The starting design was a nanobody of 119 residues, modelled against the strands and neighbouring loops of a FERM domain-containing protein. Every structure, contact and effect on binding described here came from prediction, and none from measurement.

The target sequence was: MTRTETLRVQRYLREKFGNEDFNVKERRPSDGTAEVLLDDEFIGVVYRDEDDGEVSFAFHMTILDMDLPSTS

The nanobody began as: EVQLVESGGGVVQPGGSLRLSCAASGSTSNILEMAWYRQAPGKQRELVALIASPGFIKSADSVKGRFTISRVNAKDTVYLQMNSLRPEDTALYYCYMDLVRRGSIDEYWGQGTLVTVSS

Co-folded model of the target and the binder:
């Protein structure tokens, strides 16, 4: 993903979720993906996809079992 | 700890085929991505192909239609099938893996396996 694309995705996430603490940064080496952080904590990855000239960005969030709240 | 061990590199003639393997061992829970990168002499390391959960696959434009990445879920093993090889595919090929940890991502690289395409 380009620097411009990462900034646009960051703005979209901040607006969509109403939270200015979303940060999107390029991965190393540049591989068409970006990391998503909330309050400086990694929460997921954005993958740039291009199919038949249509560009989309998929946000994948992995939720660890240990991070799930207790039900009791 | 995760260790990545690549195999399958070698010398092949143009138009030939090779299959690279990368086996991961150790604490491999919550794999996010497995990938192949390559670095030719005097060039920067570049992505060749990646496979990520839940099934996202991406390949570099230079290898589309020729290289196929695949993963065996039960074995934490990723493969790169390389067909129609060209001299410009000559490079050191690295296996890459990342895993989700609490609040972070852990990245691992293999030592590389050499592919030489030469007549």
């Amino acid at each position: 993903m380009t620097r411009t694309e990462t900034l646009r995705v960051q703005r979209y996430l901040r607006e969509k979720f109403g939270n200015e603490d979303f940060n999107v940064k390029e991965r190393r080496p540049s591989d068409g993906t970006a990391e998503v952080l909330l309050d400086d904590e990694f929460i997921g990855v954005v993958y740039r996809d291009e199919d038949d000239g249509e560009v989309s960005f998929a946000f994948h969030m992995t939720i660890l079992d240990m991070d799930l709240p207790s039900t009791s | 700890e995760v260790q990545l061990v690549e195999s399958g590199g070698g010398v092949v003639q143009p138009g030939g085929s090779l299959r690279l393997s990368c086996a991961a061992s150790g604490s491999t829970s919550n794999i996010l991505e497995m990938a192949w990168y390559r670095q030719a002499p005097g060039k920067q390391r570049e992505l060749v192909a990646l496979i990520a959960s839940p099934g996202f696959i991406k390949s570099a434009d230079s290898v589309k239609g020729r290289f196929t990445i695949s993963r065996v879920n039960a074995k934490d093993t990723v493969y790169l099938q390389m067909n129609s090889l060209r001299p410009e595919d000559t490079a050191l090929y690295y296996c890459y893996m990342d895993l989700v940890r609490r609040g972070s991502i852990d990245e691992y690289w293999g030592q590389g396996t050499l592919v030489t395409v030469s007549s």

Residues are numbered sequentially along each chain, with no antibody numbering scheme. The binder's CDR3 lay against a hydrophobic patch: V100 touched target F42, T62 and L64, I105 also rested on F42, and G103 made a backbone-to-backbone hydrogen bond with it. Binder R102 reached target M66 and formed a salt bridge with D67. In CDR2, A52 and F56 leaned on target Y47, while in CDR1, N30 and L32 met target L64 and V45. Binder E33 and D98 both paired with target R27, and the framework residues Y37 and L47 held target D31.

Each variant was compared with its parent, the best design up to that point, and mutations always refer to the binder.

G103->S was predicted to be tolerated, with no real change in binding. The serine only grazed target F42, and the backbone hydrogen bond there disappeared, as did the one from binder R102 to target M66. Binder I105 picked up a contact with target R27, which may have offset the losses. The starting design remained the parent.

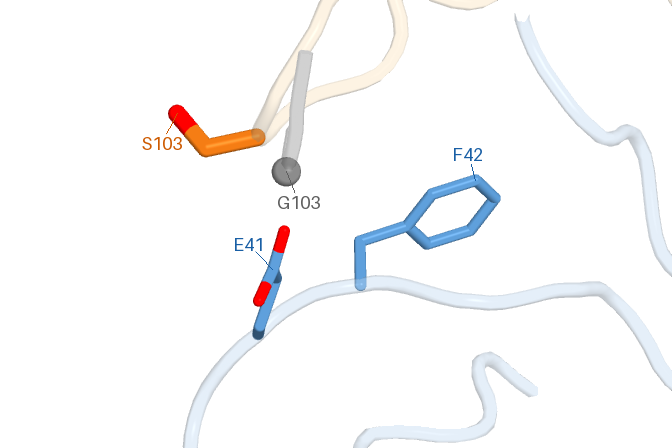
G103->S is shown beside target E41 and F42, with the old side chain in gray, the new one in orange and the target's residues in blue. Throughout, dashed lines are the polar contacts of just the one model drawn; the text counts only contacts that most of the models share.

S53->Y, in CDR2, was predicted to strengthen binding. The serine had offered a backbone hydrogen bond to target H60. The tyrosine instead lay against both Y47 and H60, and binder L32 also came into contact with H60. A broad ring probably suited these flat target side chains by covering surface that serine could not reach. This variant became the parent.

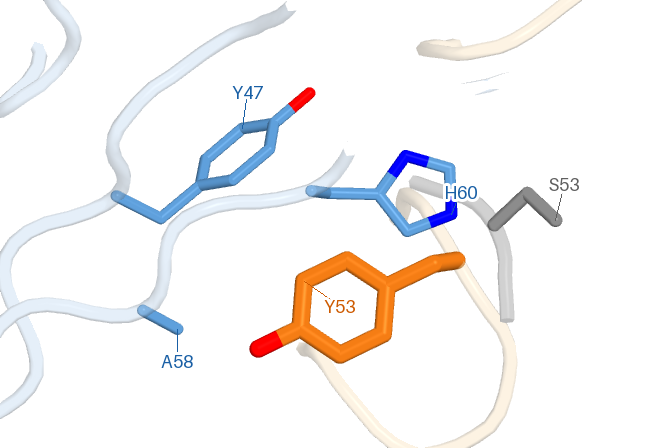
S53->Y is shown with target Y47, A58 and H60.

A52->W/G103->V was far less likely to bind, by the model. The alanine had sat against target Y47 and the glycine had bonded to the backbone of F42, but the variant could not be placed reliably, leaving no new contacts to read. Both mutations added bulk close to the target, so crowding was plausible at either site. The parent was kept.

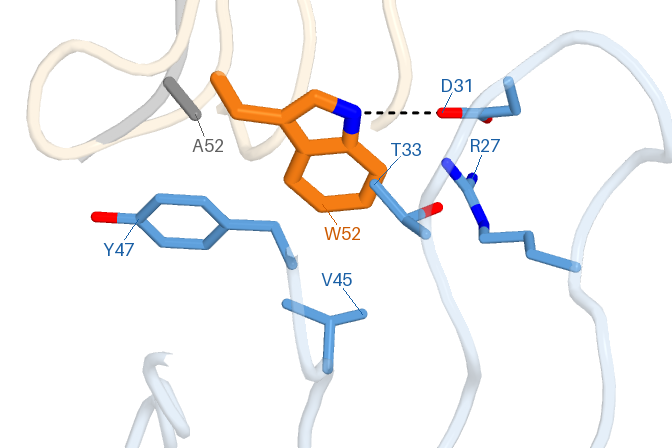
A52->W is shown among target R27, D31, T33, V45 and Y47.

With E33->H/I105->M, predicted binding stayed about level. The glutamate had bridged to target R27 and hydrogen-bonded to Y47, but it also sat near the like charge of D31. Histidine gave up both charge interactions, kept the hydrogen bond and nestled against V45 and Y47. Methionine retained the isoleucine's contacts with target E35 and F42 and extended to R27 and V45. Touching more of the target brought no net benefit, and neither mutation was carried forward.

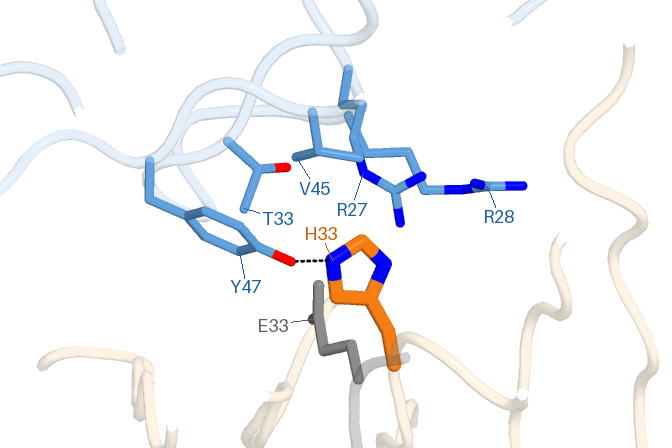
E33->H is shown with target R27, R28, T33, V45 and Y47.

Y96->G/V100->G was predicted to be severely damaging. The tyrosine had hydrogen-bonded to target R27, and the valine had covered the patch formed by F42, T62 and L64. Without them, no trustworthy binding arrangement emerged. Glycine removes a side chain and also loosens the backbone, so CDR3 may have lost both its grip and its shape, though the two mutations could not be judged separately. The variant was dropped.

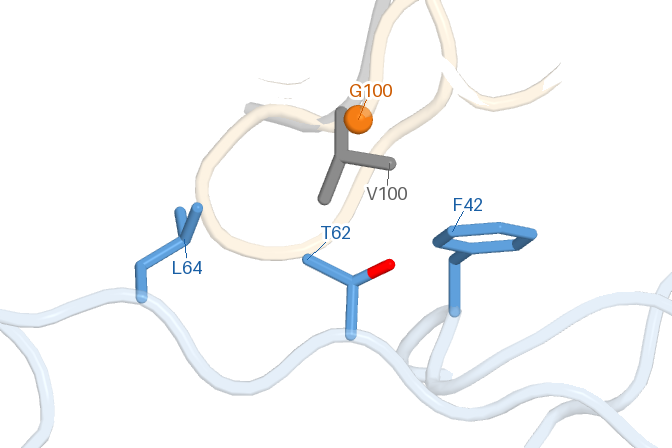
V100->G is shown next to target F42, T62 and L64.

I105->L made no appreciable difference to predicted binding. Isoleucine had touched target E35 and F42, and leucine held on to F42 alone. The aromatic ring seemed content with either aliphatic neighbour, and the parent stayed as it was.

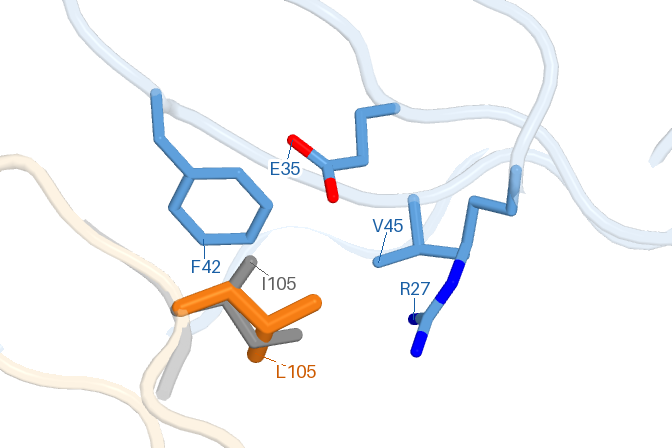
I105->L is shown with target R27, E35, F42 and V45.

A52->Y was expected to give a weaker binder. Like the alanine, the tyrosine lay on target Y47, and it also reached T33, but the hydrogen bond from binder E33 to Y47 was lost. Together with the earlier tryptophan variant, this suggested that position 52 had little room, and that a large ring there disturbed its neighbours. Alanine was retained.

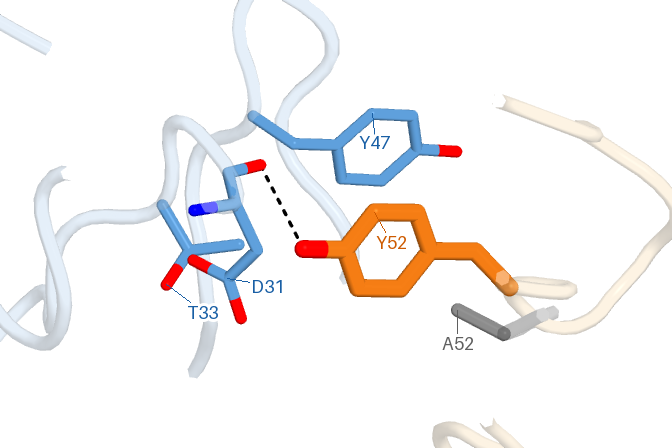
A52->Y is shown with target D31, T33 and Y47.

Y53->R was predicted to weaken binding. The tyrosine's ring had rested on target Y47 and H60, whereas the arginine variant had no dependable placement. A flexible, charged chain was probably a poor substitute on that surface, although there were no new contacts to confirm it. The tyrosine stayed.

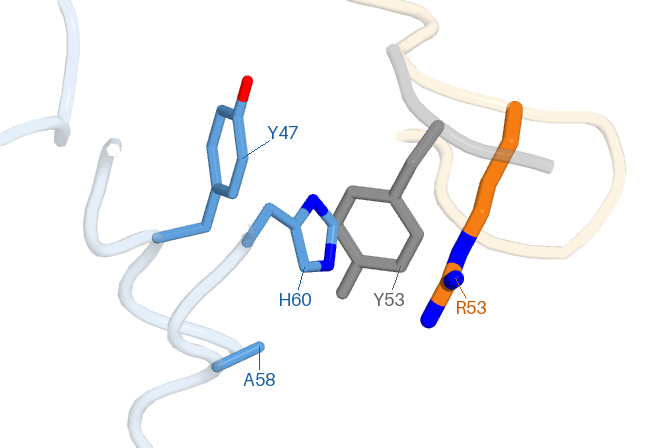
Y53->R is shown near target Y47, A58 and H60.

For Y53->S/I105->P, the model made binding much less likely. The original side chains had covered target Y47 and H60 on one side and E35 and F42 on the other, and how their replacements sat was uncertain. Returning to serine undid an earlier gain, while proline, which restricts the backbone, may additionally have distorted CDR3. Both were discarded.

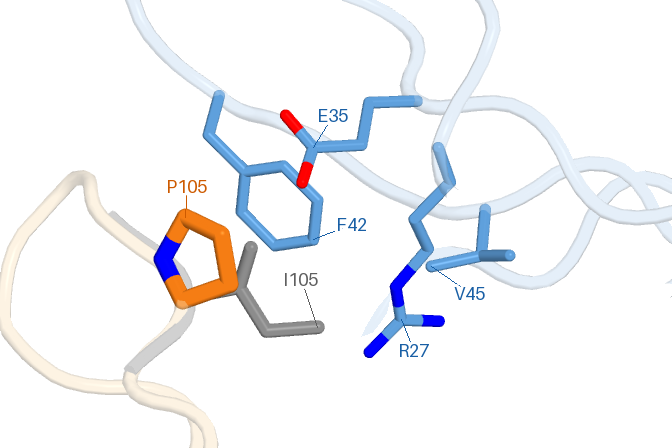
I105->P is shown with target R27, E35, F42 and V45.

E33->D was predicted to be advantageous. Aspartate kept the hydrogen bond to target Y47 and now also pressed against that residue. In this model it showed neither the glutamate's salt bridge with R27 nor its close approach to the negative D31, and binder F56 gained a contact with target R48. The shorter acid may have fitted Y47 more snugly while easing repulsion. It was carried forward in the new parent.

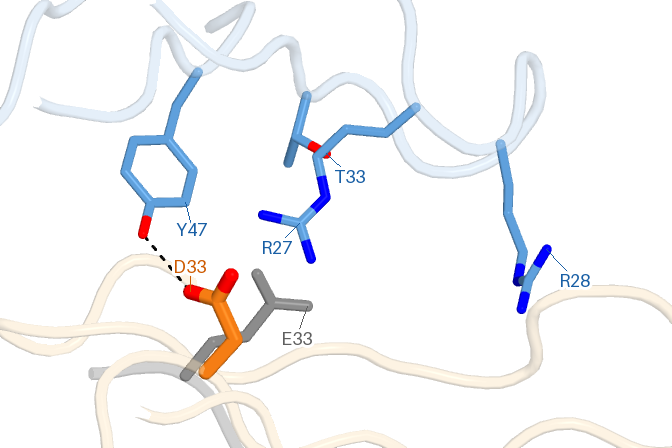
E33->D is shown with target R27, R28, T33 and Y47.

N30->D/L50->A produced what was expected to be a weaker binder. Aspartate touched target L64 just as asparagine had, while alanine lost the leucine's light contact with T33 and Y47. Further off, binder K58 gained a hydrogen bond to the backbone of target D31, but Y37 lost its bond to D31, and binder Y96 and E107 both let go of target R27. Either a charge beside a hydrophobic residue or a gap at position 50 could have unsettled this polar network. The parent was unchanged.

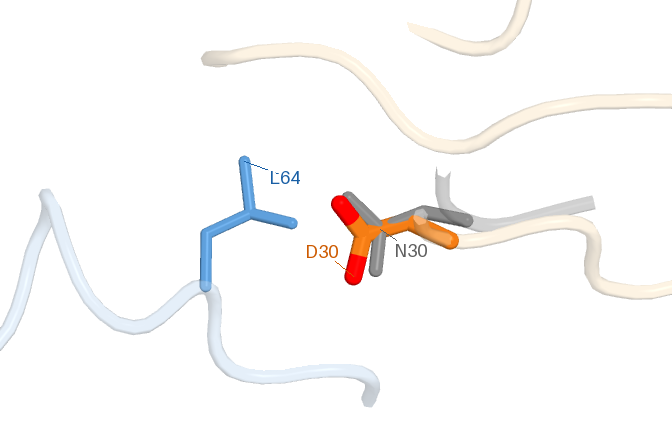
N30->D is shown beside target L64.

F56->Y/I105->L was more likely to bind, by the model. The ring at 56 still lay on target Y47 and D49, and the tyrosine now hydrogen-bonded to the backbone of R48, presumably through its added hydroxyl. Leucine touched target E35 and F42, as isoleucine had. Since I105->L alone had been neutral in an earlier parent, the tyrosine was the likelier source of the gain. Both mutations passed into the parent.

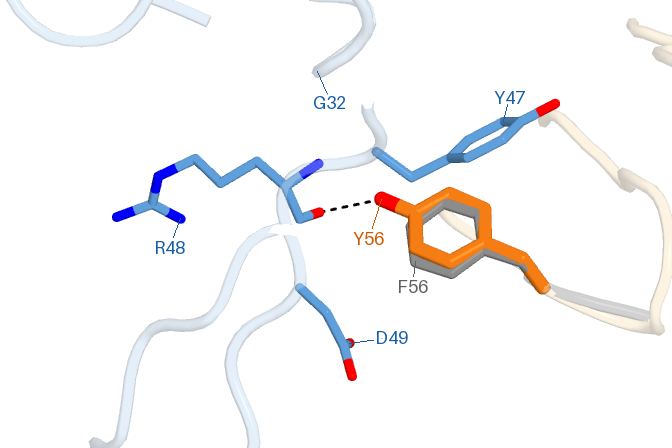
F56->Y is shown with target G32, Y47, R48 and D49.

N30->L/L105->I was predicted to weaken binding sharply. Position 30 traded a glancing contact with target L64 for an equally faint one with T62, and isoleucine kept F42 but lost E35. Binder K58 left target G32, while binder P54 met target H60. These small shifts did not explain so large a drop. The earlier interchangeability of leucine and isoleucine cast some suspicion on N30->L, but it was never tried alone. Neither mutation was kept.

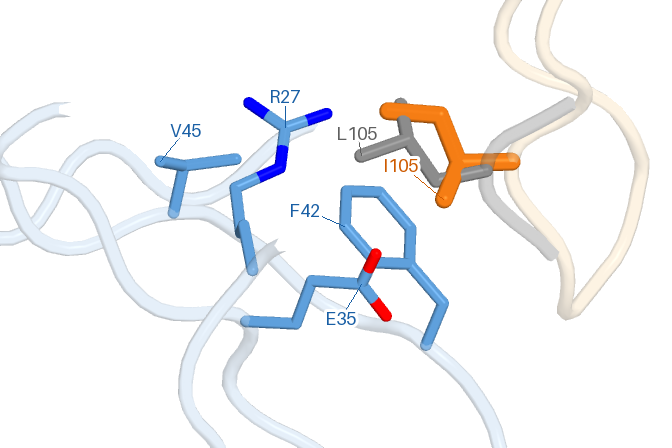
L105->I is shown with target R27, E35, F42 and V45.

S104->W was predicted to be tolerated, without any gain. Despite its size, tryptophan merely brushed target F42, as serine had, and binder R102 lost its hydrogen bond to the backbone of target M66. The side chain probably pointed mostly away from the interface, and the parent kept its serine.

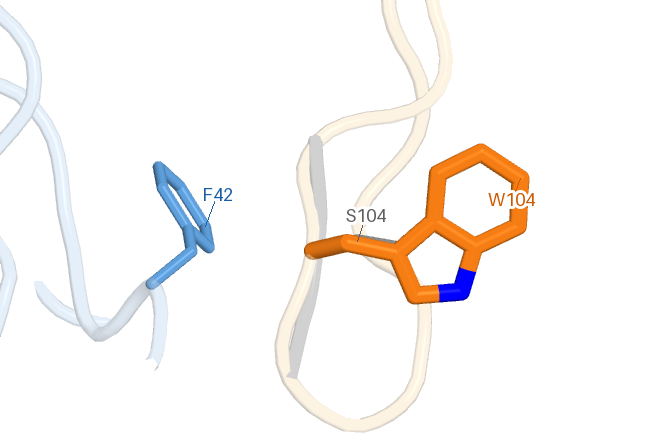
S104->W is shown next to target F42.

Y53->N/P54->N was about as likely to bind as its parent, by the model. Asparagine at 53 made no lasting contact where tyrosine had rested on target H60. At 54, however, asparagine hydrogen-bonded to H60, which proline had hardly reached. The new bond may have compensated for the missing ring, suggesting more than one way to engage this histidine. The parent was not replaced.

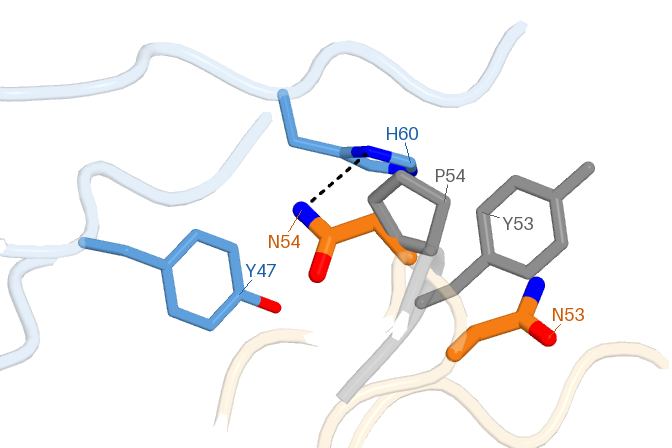
Y53->N/P54->N is shown with target Y47 and H60.

K58->Q left predicted binding essentially unchanged. Lysine had lain along target D31 and G32, and glutamine instead hydrogen-bonded to the backbone of D31. A positive charge therefore seemed unnecessary here, even beside an acidic residue. With nothing gained, lysine remained.

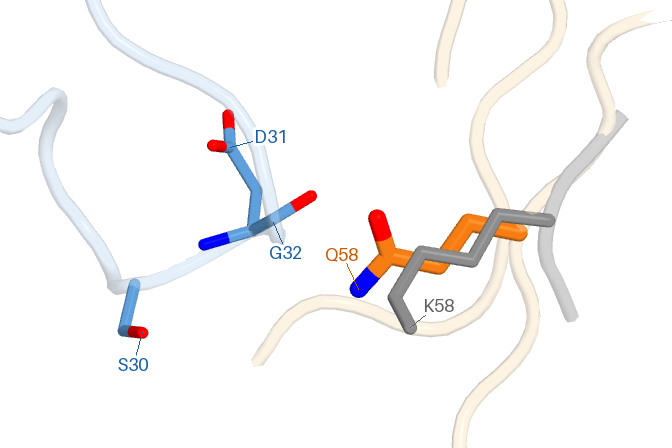
K58->Q is shown with target S30, D31 and G32.

L32->Q/D98->R was expected to be a stronger binder. Glutamine kept the leucine's contact with target V45, gave up H60 and added a hydrogen bond to Y47. Arginine hydrogen-bonded to target T33, but it put a positive charge near R27, where aspartate had made a salt bridge. Binder D33 also lost a salt bridge to R27 that it had made in the parent. Meanwhile, binder Y53 reached target A58, and binder E107 no longer sat close to the like-charged target E35. The new hydrogen bonds and these adjustments apparently outweighed the lost charge pairs, though neither mutation could be credited alone. This variant became the parent.

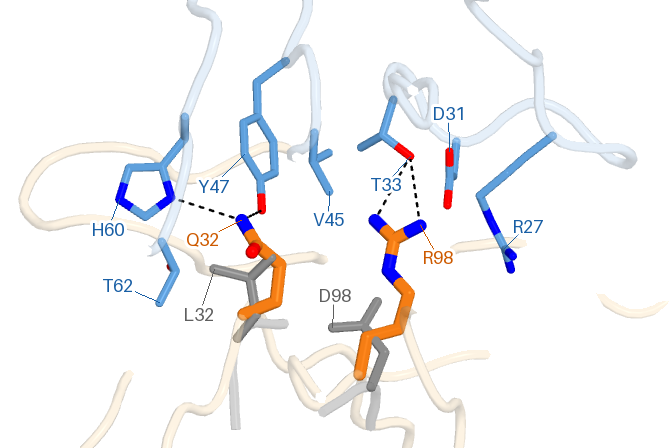
L32->Q/D98->R is shown among target R27, D31, T33, V45, Y47, H60 and T62.

Y53->S/S104->W was predicted to be damaging. Serine replaced the ring's contacts with target Y47, A58 and H60 with a backbone hydrogen bond to H60, and tryptophan again only skimmed F42. Because S104->W had been neutral in an earlier parent, losing the tyrosine was the probable cause. The parent stood.

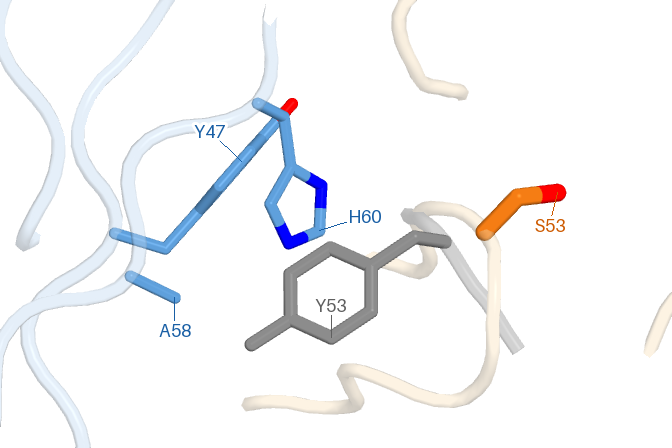
Y53->S is shown with target Y47, A58 and H60.

The best design overall thus carried L32->Q/E33->D/S53->Y/F56->Y/D98->R/I105->L. It was expected to be a much stronger binder than the starting design, although confidence in its modelled interface was only moderate.

Its sequence was: EVQLVESGGGVVQPGGSLRLSCAASGSTSNIQDMAWYRQAPGKQRELVALIAYPGYIKSADSVKGRFTISRVNAKDTVYLQMNSLRPEDTALYYCYMRLVRRGSLDEYWGQGTLVTVSS

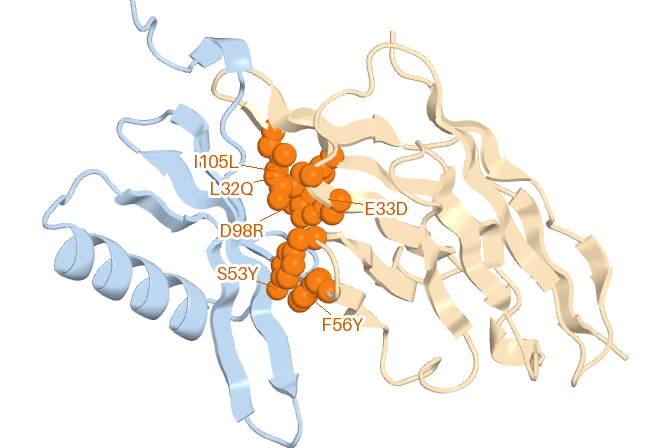
The whole final complex is shown with the target in pale blue, the binder in pale orange and the side chains that differ from the start as orange spheres.

Taken together, the predictions favored a binder that closely surrounded target Y47. That meant a short acid at binder position 33, a small residue at 52, tyrosine at 53 spanning Y47, A58 and H60, and tyrosine at 56 bonding to the backbone of R48. Glutamine at 32 and arginine at 98 were favored as a pair, supplying hydrogen bonds to target Y47 and T33. Around target F42, the preferred designs kept aliphatic side chains at binder 100 and 105, with R102 reaching target D67. They also retained binder Y96 and E107 against target R27, and Y37 against target D31, while binder positions 58 and 104 appeared more permissive.

The predictions argued against a large ring at binder 52, and against arginine or serine in place of the tyrosine at 53. They also disfavored the combinations that put glycine at 96 and 100, valine at 103 or proline at 105, and both that replaced N30, although those mutations were never isolated. Extra bulk and extra contacts were not enough in themselves, and the predicted gains came with side chains that fitted and hydrogen-bonded around the target's Y47.